# Reshaping an antibody around a loop arginine

An arginine on a target loop stood out at this binding site, surrounded by aromatic and polar side chains from both chains of an antibody Fv. The target was a beta/gamma crystallin 'Greek key' domain-containing protein from Actinomadura, or possibly one domain of it.

Target sequence: MKVLTGALALGCAAGVALGTATAASASVGDFTYRSGQKDFRLHNEADGPCHSLAEMGSRFKNLTGTTVELFSDKDCHGRHAYMEPHAGAAGAPEWAWSFRFLP

Starting antibody: VH: EVQLVQSGAEVKKPGESLKISCKGSGYKFALSDIGWVRQMPGKGLEWMGVIAPYTSKIRYSPSFQGQVTISADKSISTAYLQWSSLKASDTAMYYCARGKFGFREGQSDYTMDVWGKGTTVTVSS VL: QSVLTQPPSASGTPGQRVTISCSGSSSNIGANGVYWYQQLPGTAPKLFIYRNNQRPSGVPDRFSGSKSGTSASLAISGLRSEDEADYYCAAWDDSTDAAVFGTGTKVTVL

Here is the predicted structure of the unmutated complex.
């Protein structure tokens, strides 16, 4: 399940006239991985932005409600793999250099 | 069951346009790649390119860059191969295949694990 | 376009071992996994070997693959009449950022 970030959830209030509210989505839940000798945990991250790793990533686990796209190169370049929502470790590539949460 | 269903055979004249289709079912279409492969009569397989339907990112083989257009509409689980002006040398069988990259043992791999039955395109005067 | 080189044909009698070579370069076979596809007459190709030497479910264990340097080999042991087909190797080529097929080998069972 995705969480809208930014101004508001438009489906909650019929007839609300809001100005320039922008609907954005965020991952709900945890995405964990190892980079170098450290373990990382991302919680409720925004969809879209690329996460480039300073050191090669591994042990990816997707417990978010969002599809994750992982890449062979930094800056979300190169060849890609997908991890489905709530997949845990299923579908995880053995290594990656960047990833992003897909809207 | 995972399937790729391709559009029917085409008989065309040089100069005509054509768009053939490949519809996937039985899997999450947007989350796998679709590749296109040409096989001219009596010849071998030629990889033409691949599209990632979720993002619309396309890679073409150098031999096919600028010669065809690959596209997809993930809302109807369909990939396309398109010519703006057919030549007689486009006469061939065209396959679509589900593609997947793998990251293992320091290598990147590309697998075509499910294939459509092909679309025969005949271009003659 | 880059191409992987295969012998145009190979043959054997039932029960024999047939091998098919596939020669490439450092940017394709030397860097990345090798795949083999079988194409029976009048049909679409089917994946037979992935990542050099792995078989998908349903492919008989008499088919085996190997890779050394920039070359790969497919072996068919215990050759059977149903193995008569065209066989293509394939690999990703890092220099062109594209997949490349071999020239194909027609296997004939005598």
């Amino acid at each position: 399940m995705k969480v809208l970030t930014g101004a508001l959830a438009l489906g909650c209030a019929a007839g609300v006239a809001l100005g320039t509210a922008t609907a954005a989505s965020a991952s709900v839940g945890d995405f964990t991985y190892r980079s170098g000798q450290k373990d990382f945990r991302l919680h409720n991250e925004a969809d879209g932005p690329c996460h480039s790793l300073a050191e090669m990533g591994s042990r990816f686990k997707n417990l978010t409600g969002t599809t994750v796209e992982l890449f062979s190169d930094k800056d979300c370049h190169g060849r890609h793999a997908y991890m489905e929502p709530h997949a845990g470790a299923a579908g995880a590539p053995e290594w990656a250099w960047s990833f992003r949460f897909l809207p | 069951e995972v399937q790729l269903v391709q559009s029917g055979a085409e008989v065309k004249k040089p100069g005509e346009s054509l768009k053939i289709s490949c519809k996937g079912s039985g899997y999450k279409f947007a989350l796998s790649d679709i590749g296109w492969v040409r096989q001219m009569p009596g010849k071998g397989l030629e990889w033409m390119g691949v599209i990632a339907p979720y993002t619309s990112k396309i890679r073409y083989s150098p031999s096919f860059q600028g010669q065809v257009t690959i596209s997809a509409d993930k809302s109807i689980s369909t990939a396309y191969l398109q010519w703006s002006s057919l030549k007689a040398s486009d006469t061939a069988m065209y396959y679509c295949a589900r593609g997947k990259f793998g990251f293992r043992e320091g290598q990147s791999d590309y697998t075509m694990d499910v294939w459509g039955k092909g679309t025969t395109v005949t271009v003659s005067s | 376009q880059s191409v992987l080189t295969q012998p145009p044909s190979a043959s054997g009698t039932p029960g024999q071992r047939v091998t098919i070579s596939c020669s490439g370069s450092s940017s394709n076979i030397g860097a990345n996994g090798v795949y083999w596809y079988q194409q029976l007459p009048g049909t679409a190709p089917k994946l037979f070997i992935y990542r050099n030497n792995q078989r998908p479910s349903g492919v008989p264990d008499r088919f085996s693959g190997s890779k050394s340097g920039t070359s790969a080999s497919l072996a068919i042991s215990g050759l059977r009449s149903e193995d008569e087909a065209d066989y293509y190797c394939a690999a990703w080529d890092d220099s062109t950022d594209a997949a490349v097929f071999g020239t194909g080998t027609k296997v004939t069972v005598l």

All structures and binding outcomes here are computed predictions, with no measurements behind them. Numbering runs sequentially along each chain, and antibody residues are marked heavy or light. Each mutant was made from, and compared with, the best design so far, called the template.

At the start, that arginine, target R79, met heavy F101, F103 and S108 and light W92 and D94. CDR-H3 also reached target P93, E94 and W95, while CDR-H1 lay along target H80, Y82 and E84.

## 1. Heavy S32N/F103E

With heavy S32N/F103E, predicted binding suffered greatly. Heavy S32 in CDR-H1 had no stable contact, but heavy F103 in CDR-H3 had nestled among target F71, S72, R79, H80, P93 and W95. The mutant could not be placed reliably. Putting a charge into this largely aromatic pocket was the likelier cause, though neither change was tested alone.

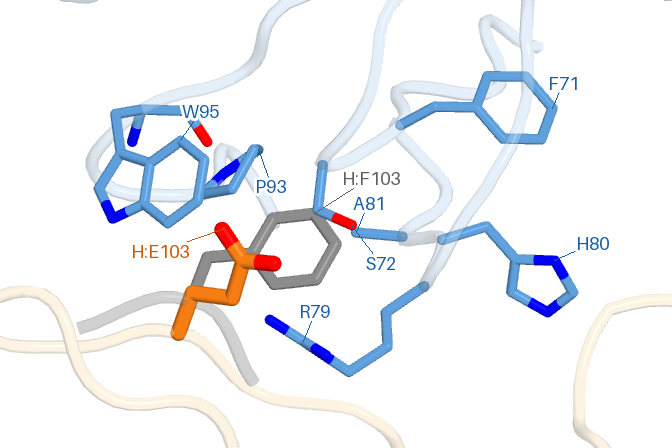
Heavy F103E, with the old side chain gray and the new one orange, among blue target residues including F71, R79, H80 and W95. Dashes in these pictures mark polar contacts in a single prediction; the text follows the consensus of the predictions, so the two can differ.

## 2. Heavy Q107E/S108Y

The predicted effect of heavy Q107E/S108Y on affinity was severely detrimental. In CDR-H3, heavy E107 lost a glancing contact with target W95, and heavy Y108 traded serine's hydrogen bond to target R79 for one to the H80 backbone. The salt bridge to target E84 passed from heavy K28 to heavy K100, suggesting that the pair had shifted the wider interface.

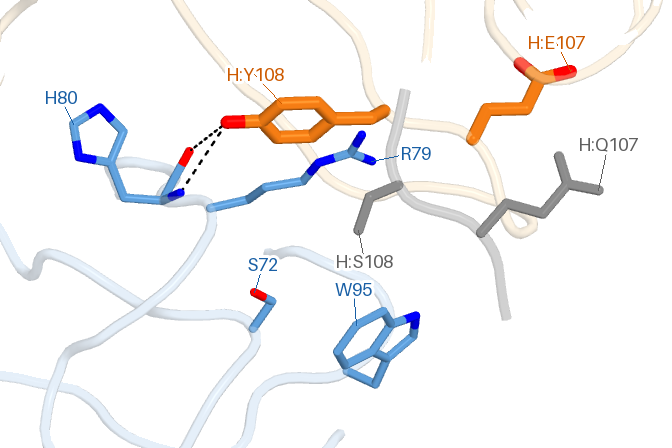
Heavy Q107E/S108Y with target S72, R79, H80 and W95.

## 3. Heavy R104Y

All told, the heavy R104Y mutant was predicted to bind more strongly, and it became the template. The CDR-H3 arginine had rested against target E94, whereas tyrosine only grazed E94 and W95. Elsewhere, light R51 gained a salt bridge to target E94 and heavy Q107 a backbone hydrogen bond to target W95. Removing one arginine may have freed the glutamate to pair with another.

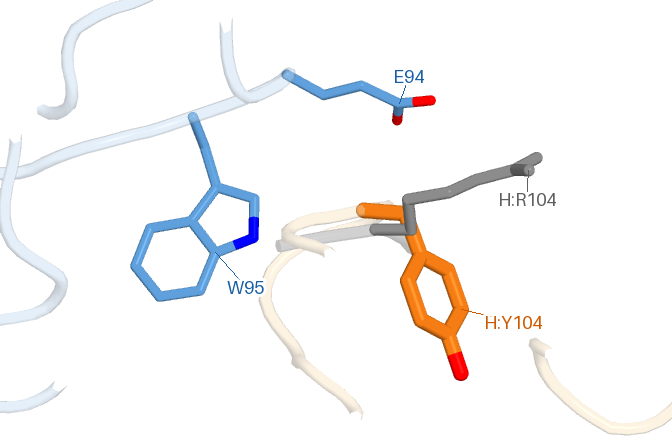
Heavy R104Y beside target E94 and W95.

## 4. Heavy D33F

Put simply, heavy D33F was expected to make this antibody stick far less tightly. The CDR-H1 aspartate had lain against target H80 and hydrogen-bonded to it. Phenylalanine could not supply that bond, but no dependable model of the complex emerged, so the cause stayed uncertain.

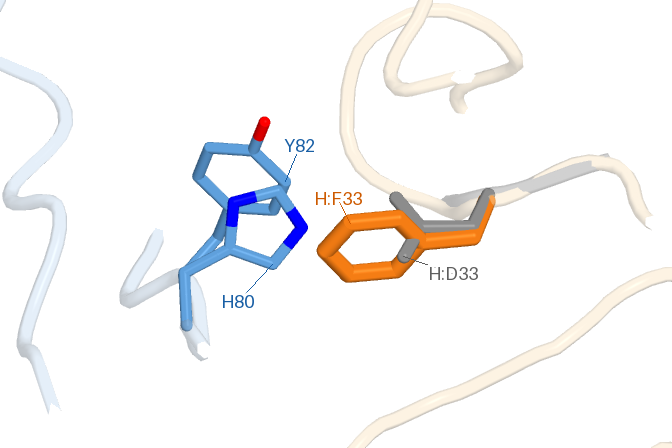
Heavy D33F, laid onto the template's pose, near target H80 and Y82.

## 5. Heavy Q107K

As for heavy Q107K, predicted binding was essentially unaffected. Glutamine and lysine both hydrogen-bonded to target W95 through their backbone, which probably explains why the new charge mattered little. The template was kept.

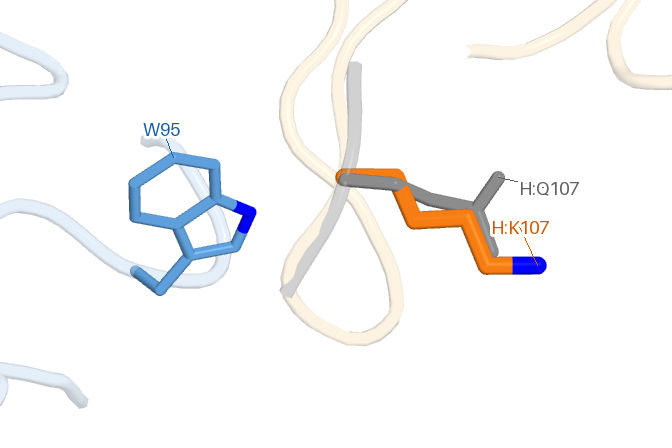
Heavy Q107K next to target W95.

## 6. Heavy F103Y

The computed effect of heavy F103Y on affinity was strongly detrimental. Phenylalanine had filled its pocket while making a main-chain hydrogen bond with target E94. Tyrosine added only a hydroxyl, yet left no convincing bound arrangement. The pocket may lack either room or a partner for that polar group.

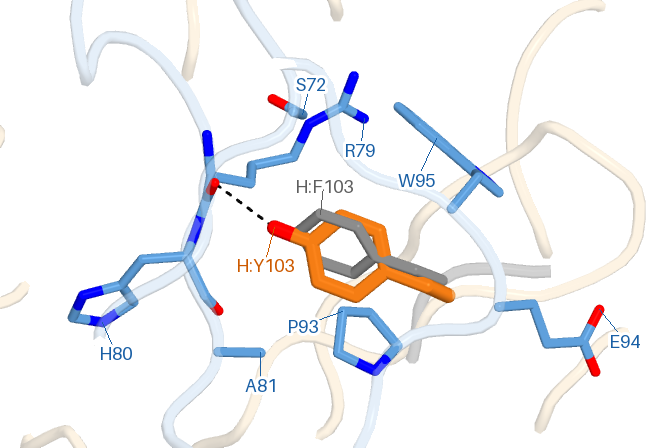
Heavy F103Y among target S72, R79, H80, P93, E94 and W95.

## 7. Heavy L31Y

Overall, the heavy L31Y mutant was modelled as binding much more weakly. Leucine in CDR-H1 had leaned on target Y82 and E84. Tyrosine kept target Y82 and reached T67, L102 and the P103 backbone. However, heavy K28 lost its salt bridge to target E84, and heavy Y54 its hydrogen bond to target P103. The larger ring apparently displaced more useful contacts than it added.

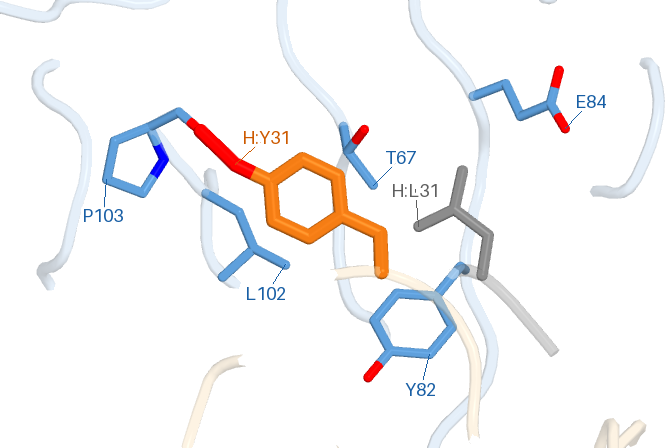
Heavy L31Y with target T67, Y82, E84, L102 and P103.

## 8. Heavy Q107G/light N32E

In short, heavy Q107G/light N32E tightened the predicted grip, and both changes entered the template. In CDR-L1, asparagine had only brushed target R79, while the longer, negatively charged glutamate formed a salt bridge with it. The backbone hydrogen bond to target W95 moved from heavy position 107 to heavy Y104. Charge pairing and glycine's flexibility could each have helped, but their effects were not separated.

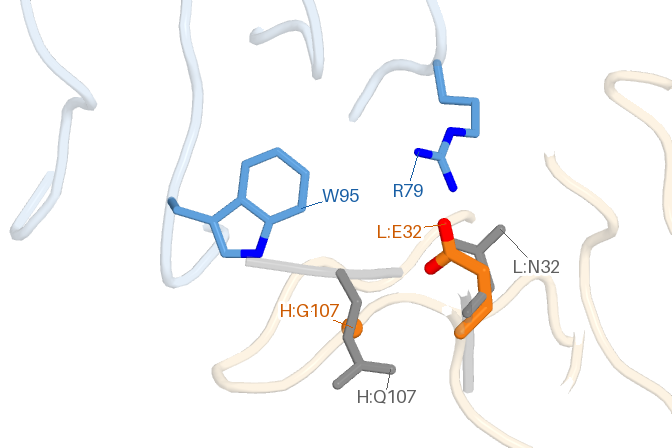
Heavy Q107G/light N32E with target R79 and W95.

## 9. Heavy K28R/F103R

In the case of heavy K28R/F103R, predicted binding suffered badly, and no trustworthy complex was found. Heavy K28 in CDR-H1 had paired with target E84, as arginine in principle could too. Replacing the pocket-filling ring of heavy F103 with a charge was the more drastic change, although the blame could not be divided.

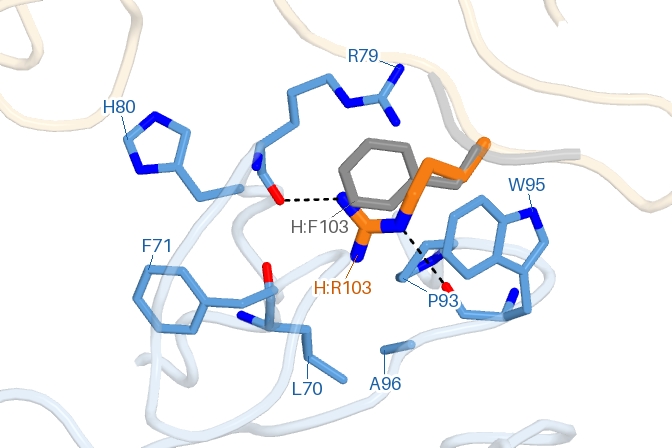
Heavy F103R amid target L70, F71, R79, H80, P93 and W95.

## 10. Heavy E105R

No appreciable effect on affinity was expected from heavy E105R, and it was not carried forward. This CDR-H3 residue hydrogen-bonded to target E94 through its backbone both before and after. Reversing the charge produced no salt bridge, suggesting that the side chain played little part.

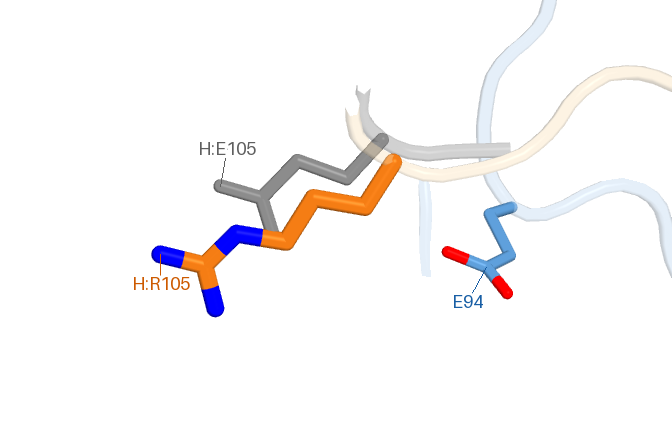
Heavy E105R beside target E94.

## 11. Heavy R59Q/Y104A

All told, the heavy R59Q/Y104A mutant was predicted to bind more weakly. In CDR-H2, glutamine dropped arginine's hydrogen bond to the target G78 backbone. In CDR-H3, alanine scarcely reached target E94 and W95, which tyrosine had engaged through packing and a backbone hydrogen bond, respectively. Either loss could have contributed.

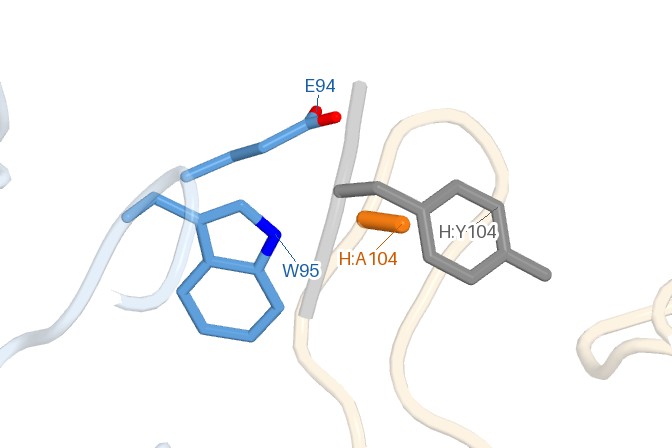
Heavy Y104A near target E94 and W95.

## 12. Heavy Y104R

Put simply, heavy Y104R loosened the predicted hold on the target. The restored arginine kept tyrosine's contacts and even added a salt bridge to target E94, while heavy L31 slipped off target T67. These contacts did not readily explain the decline, but it agreed with mutant 3 in favoring tyrosine.

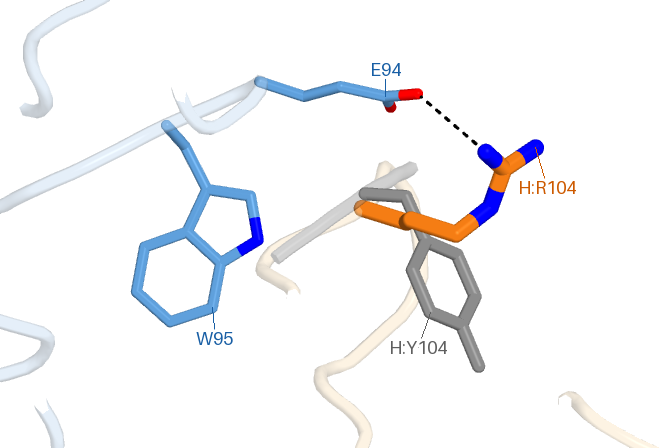
Heavy Y104R with target E94 and W95.

## 13. Heavy D33L/F103L

With heavy D33L/F103L, modelled binding suffered. Heavy L33 lost aspartate's hydrogen bond and hardly met target H80. Heavy L103 retained target S72, P93 and W95 and the main-chain bond to E94, but let go of R79, H80 and A81. Leucine seemed to fill the pocket only partly, though either change may have been costly.

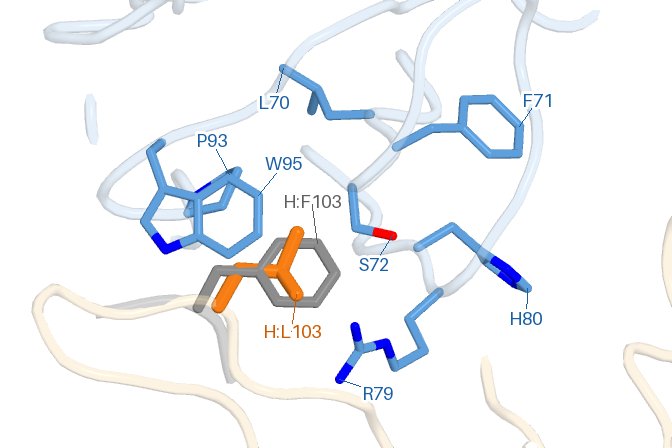
Heavy F103L among target S72, R79, H80, P93 and W95.

## 14. Light W92F/D94Y

The expected effect of light W92F/D94Y on affinity was detrimental. In CDR-L3, light F92 still lay against target R79, but light Y94 lost aspartate's faint contact with it. Heavy F101 also came away from target H80. A smaller ring, less negative charge near the arginine, or both might have been responsible.

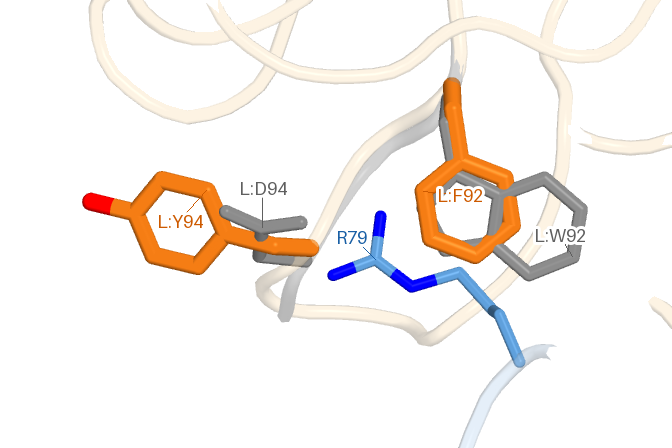
Light W92F/D94Y around target R79.

## 15. Heavy D33F

On this template, the heavy D33F mutant was predicted to bind more strongly, and the change was carried forward. Phenylalanine gave up the hydrogen bond to target H80 but packed against both H80 and Y82, plausible partners for an aromatic ring. The same change had fared very poorly in mutant 4, before heavy Q107G/light N32E was present. That pair may have steadied the complex enough to accommodate the ring, although the contacts did not show how.

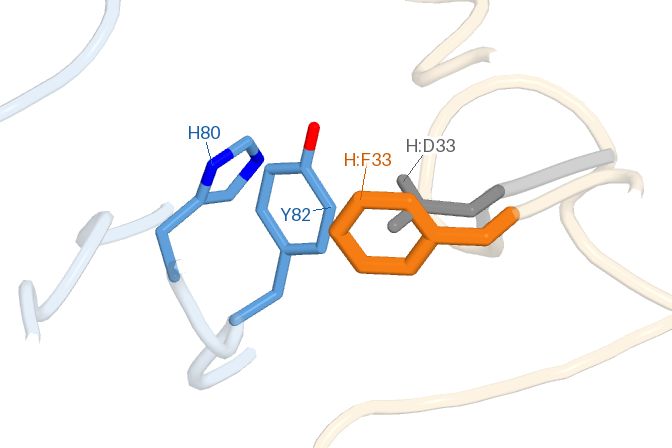
Heavy D33F beside target H80 and Y82.

## 16. Heavy Y104W

In plain terms, heavy Y104W was expected to make the antibody stick less tightly. Tryptophan preserved both the packing against target E94 and the backbone hydrogen bond to target W95, so the contacts offered no explanation. Its extra bulk or missing hydroxyl may have mattered.

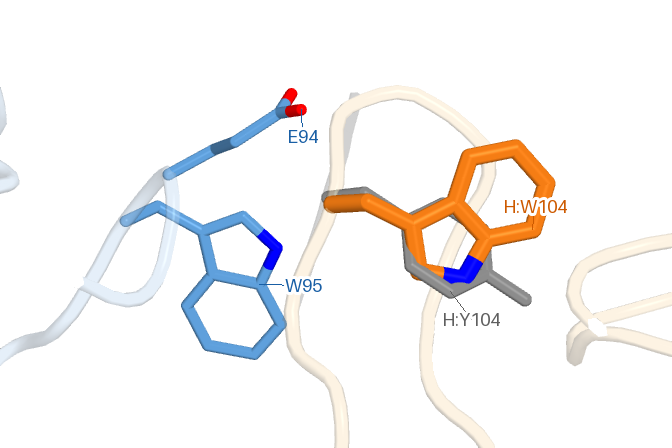
Heavy Y104W next to target E94 and W95.

## 17. Heavy Y104L

As for heavy Y104L, predicted binding suffered sharply. Tyrosine had engaged target E94 and W95, whereas the leucine mutant could not be positioned with confidence. A branched aliphatic side chain may be a poor substitute for a flat ring against this loop.

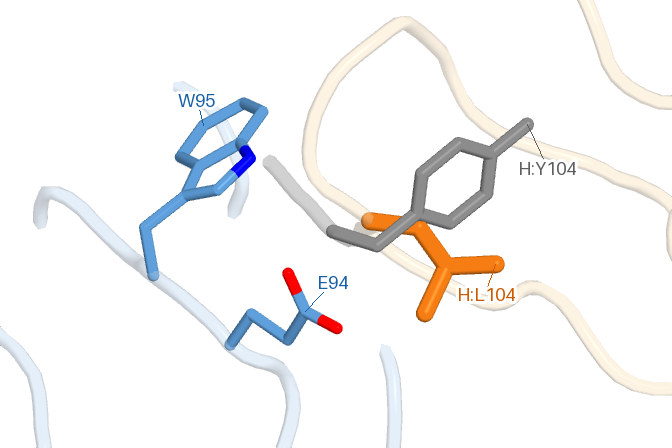
Heavy Y104L near target E94 and W95.

## The resulting design

The best design was mutant 15, which combined heavy D33F/R104Y/Q107G with light N32E. It was predicted to bind far better than the starting antibody, and its interface was modelled with confidence.

Final sequence: VH: EVQLVQSGAEVKKPGESLKISCKGSGYKFALSFIGWVRQMPGKGLEWMGVIAPYTSKIRYSPSFQGQVTISADKSISTAYLQWSSLKASDTAMYYCARGKFGFYEGGSDYTMDVWGKGTTVTVSS VL: QSVLTQPPSASGTPGQRVTISCSGSSSNIGAEGVYWYQQLPGTAPKLFIYRNNQRPSGVPDRFSGSKSGTSASLAISGLRSEDEADYYCAAWDDSTDAAVFGTGTKVTVL

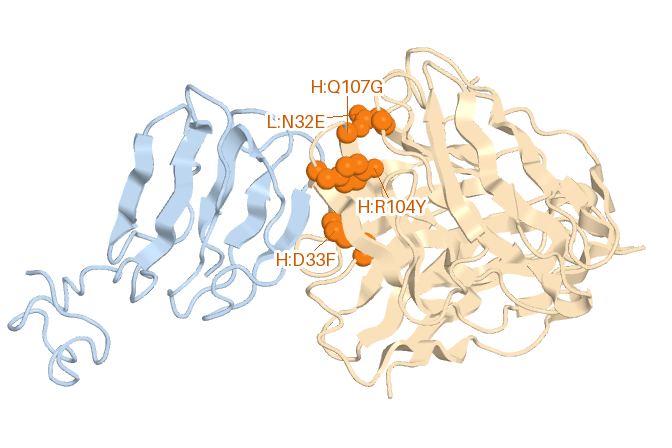
The whole final complex, with the target pale blue, the antibody pale orange and the side chains that differ from the start as orange spheres.

## What this target wants from a binder

The predictions favored phenylalanine at heavy 103, in the pocket between target R79, H80, P93 and W95. Every mutant that replaced it did worse, although only tyrosine was tested alone. At heavy 104, against target E94, they preferred tyrosine to arginine, tryptophan and especially leucine.

Around target R79, the favored design combined aromatic packing from heavy F101 and light W92, a hydrogen bond from the small heavy S108, and an acid at light 32, which arrived together with glycine at heavy 107. Basic residues supplied further anchors: heavy K28 to target E84, light R51 to target E94, and heavy R59 to the target G78 backbone. Along target H80 and Y82, the models favored leucine at heavy 31 and phenylalanine at heavy 33, the latter only once heavy G107 and light E32 were in place.

The predictions argued against polar or charged groups at heavy 103 and against tyrosine at heavy 31, which added contacts while disrupting others. They showed no gain from positive charge at heavy 105 or 107, where contact ran through the backbone.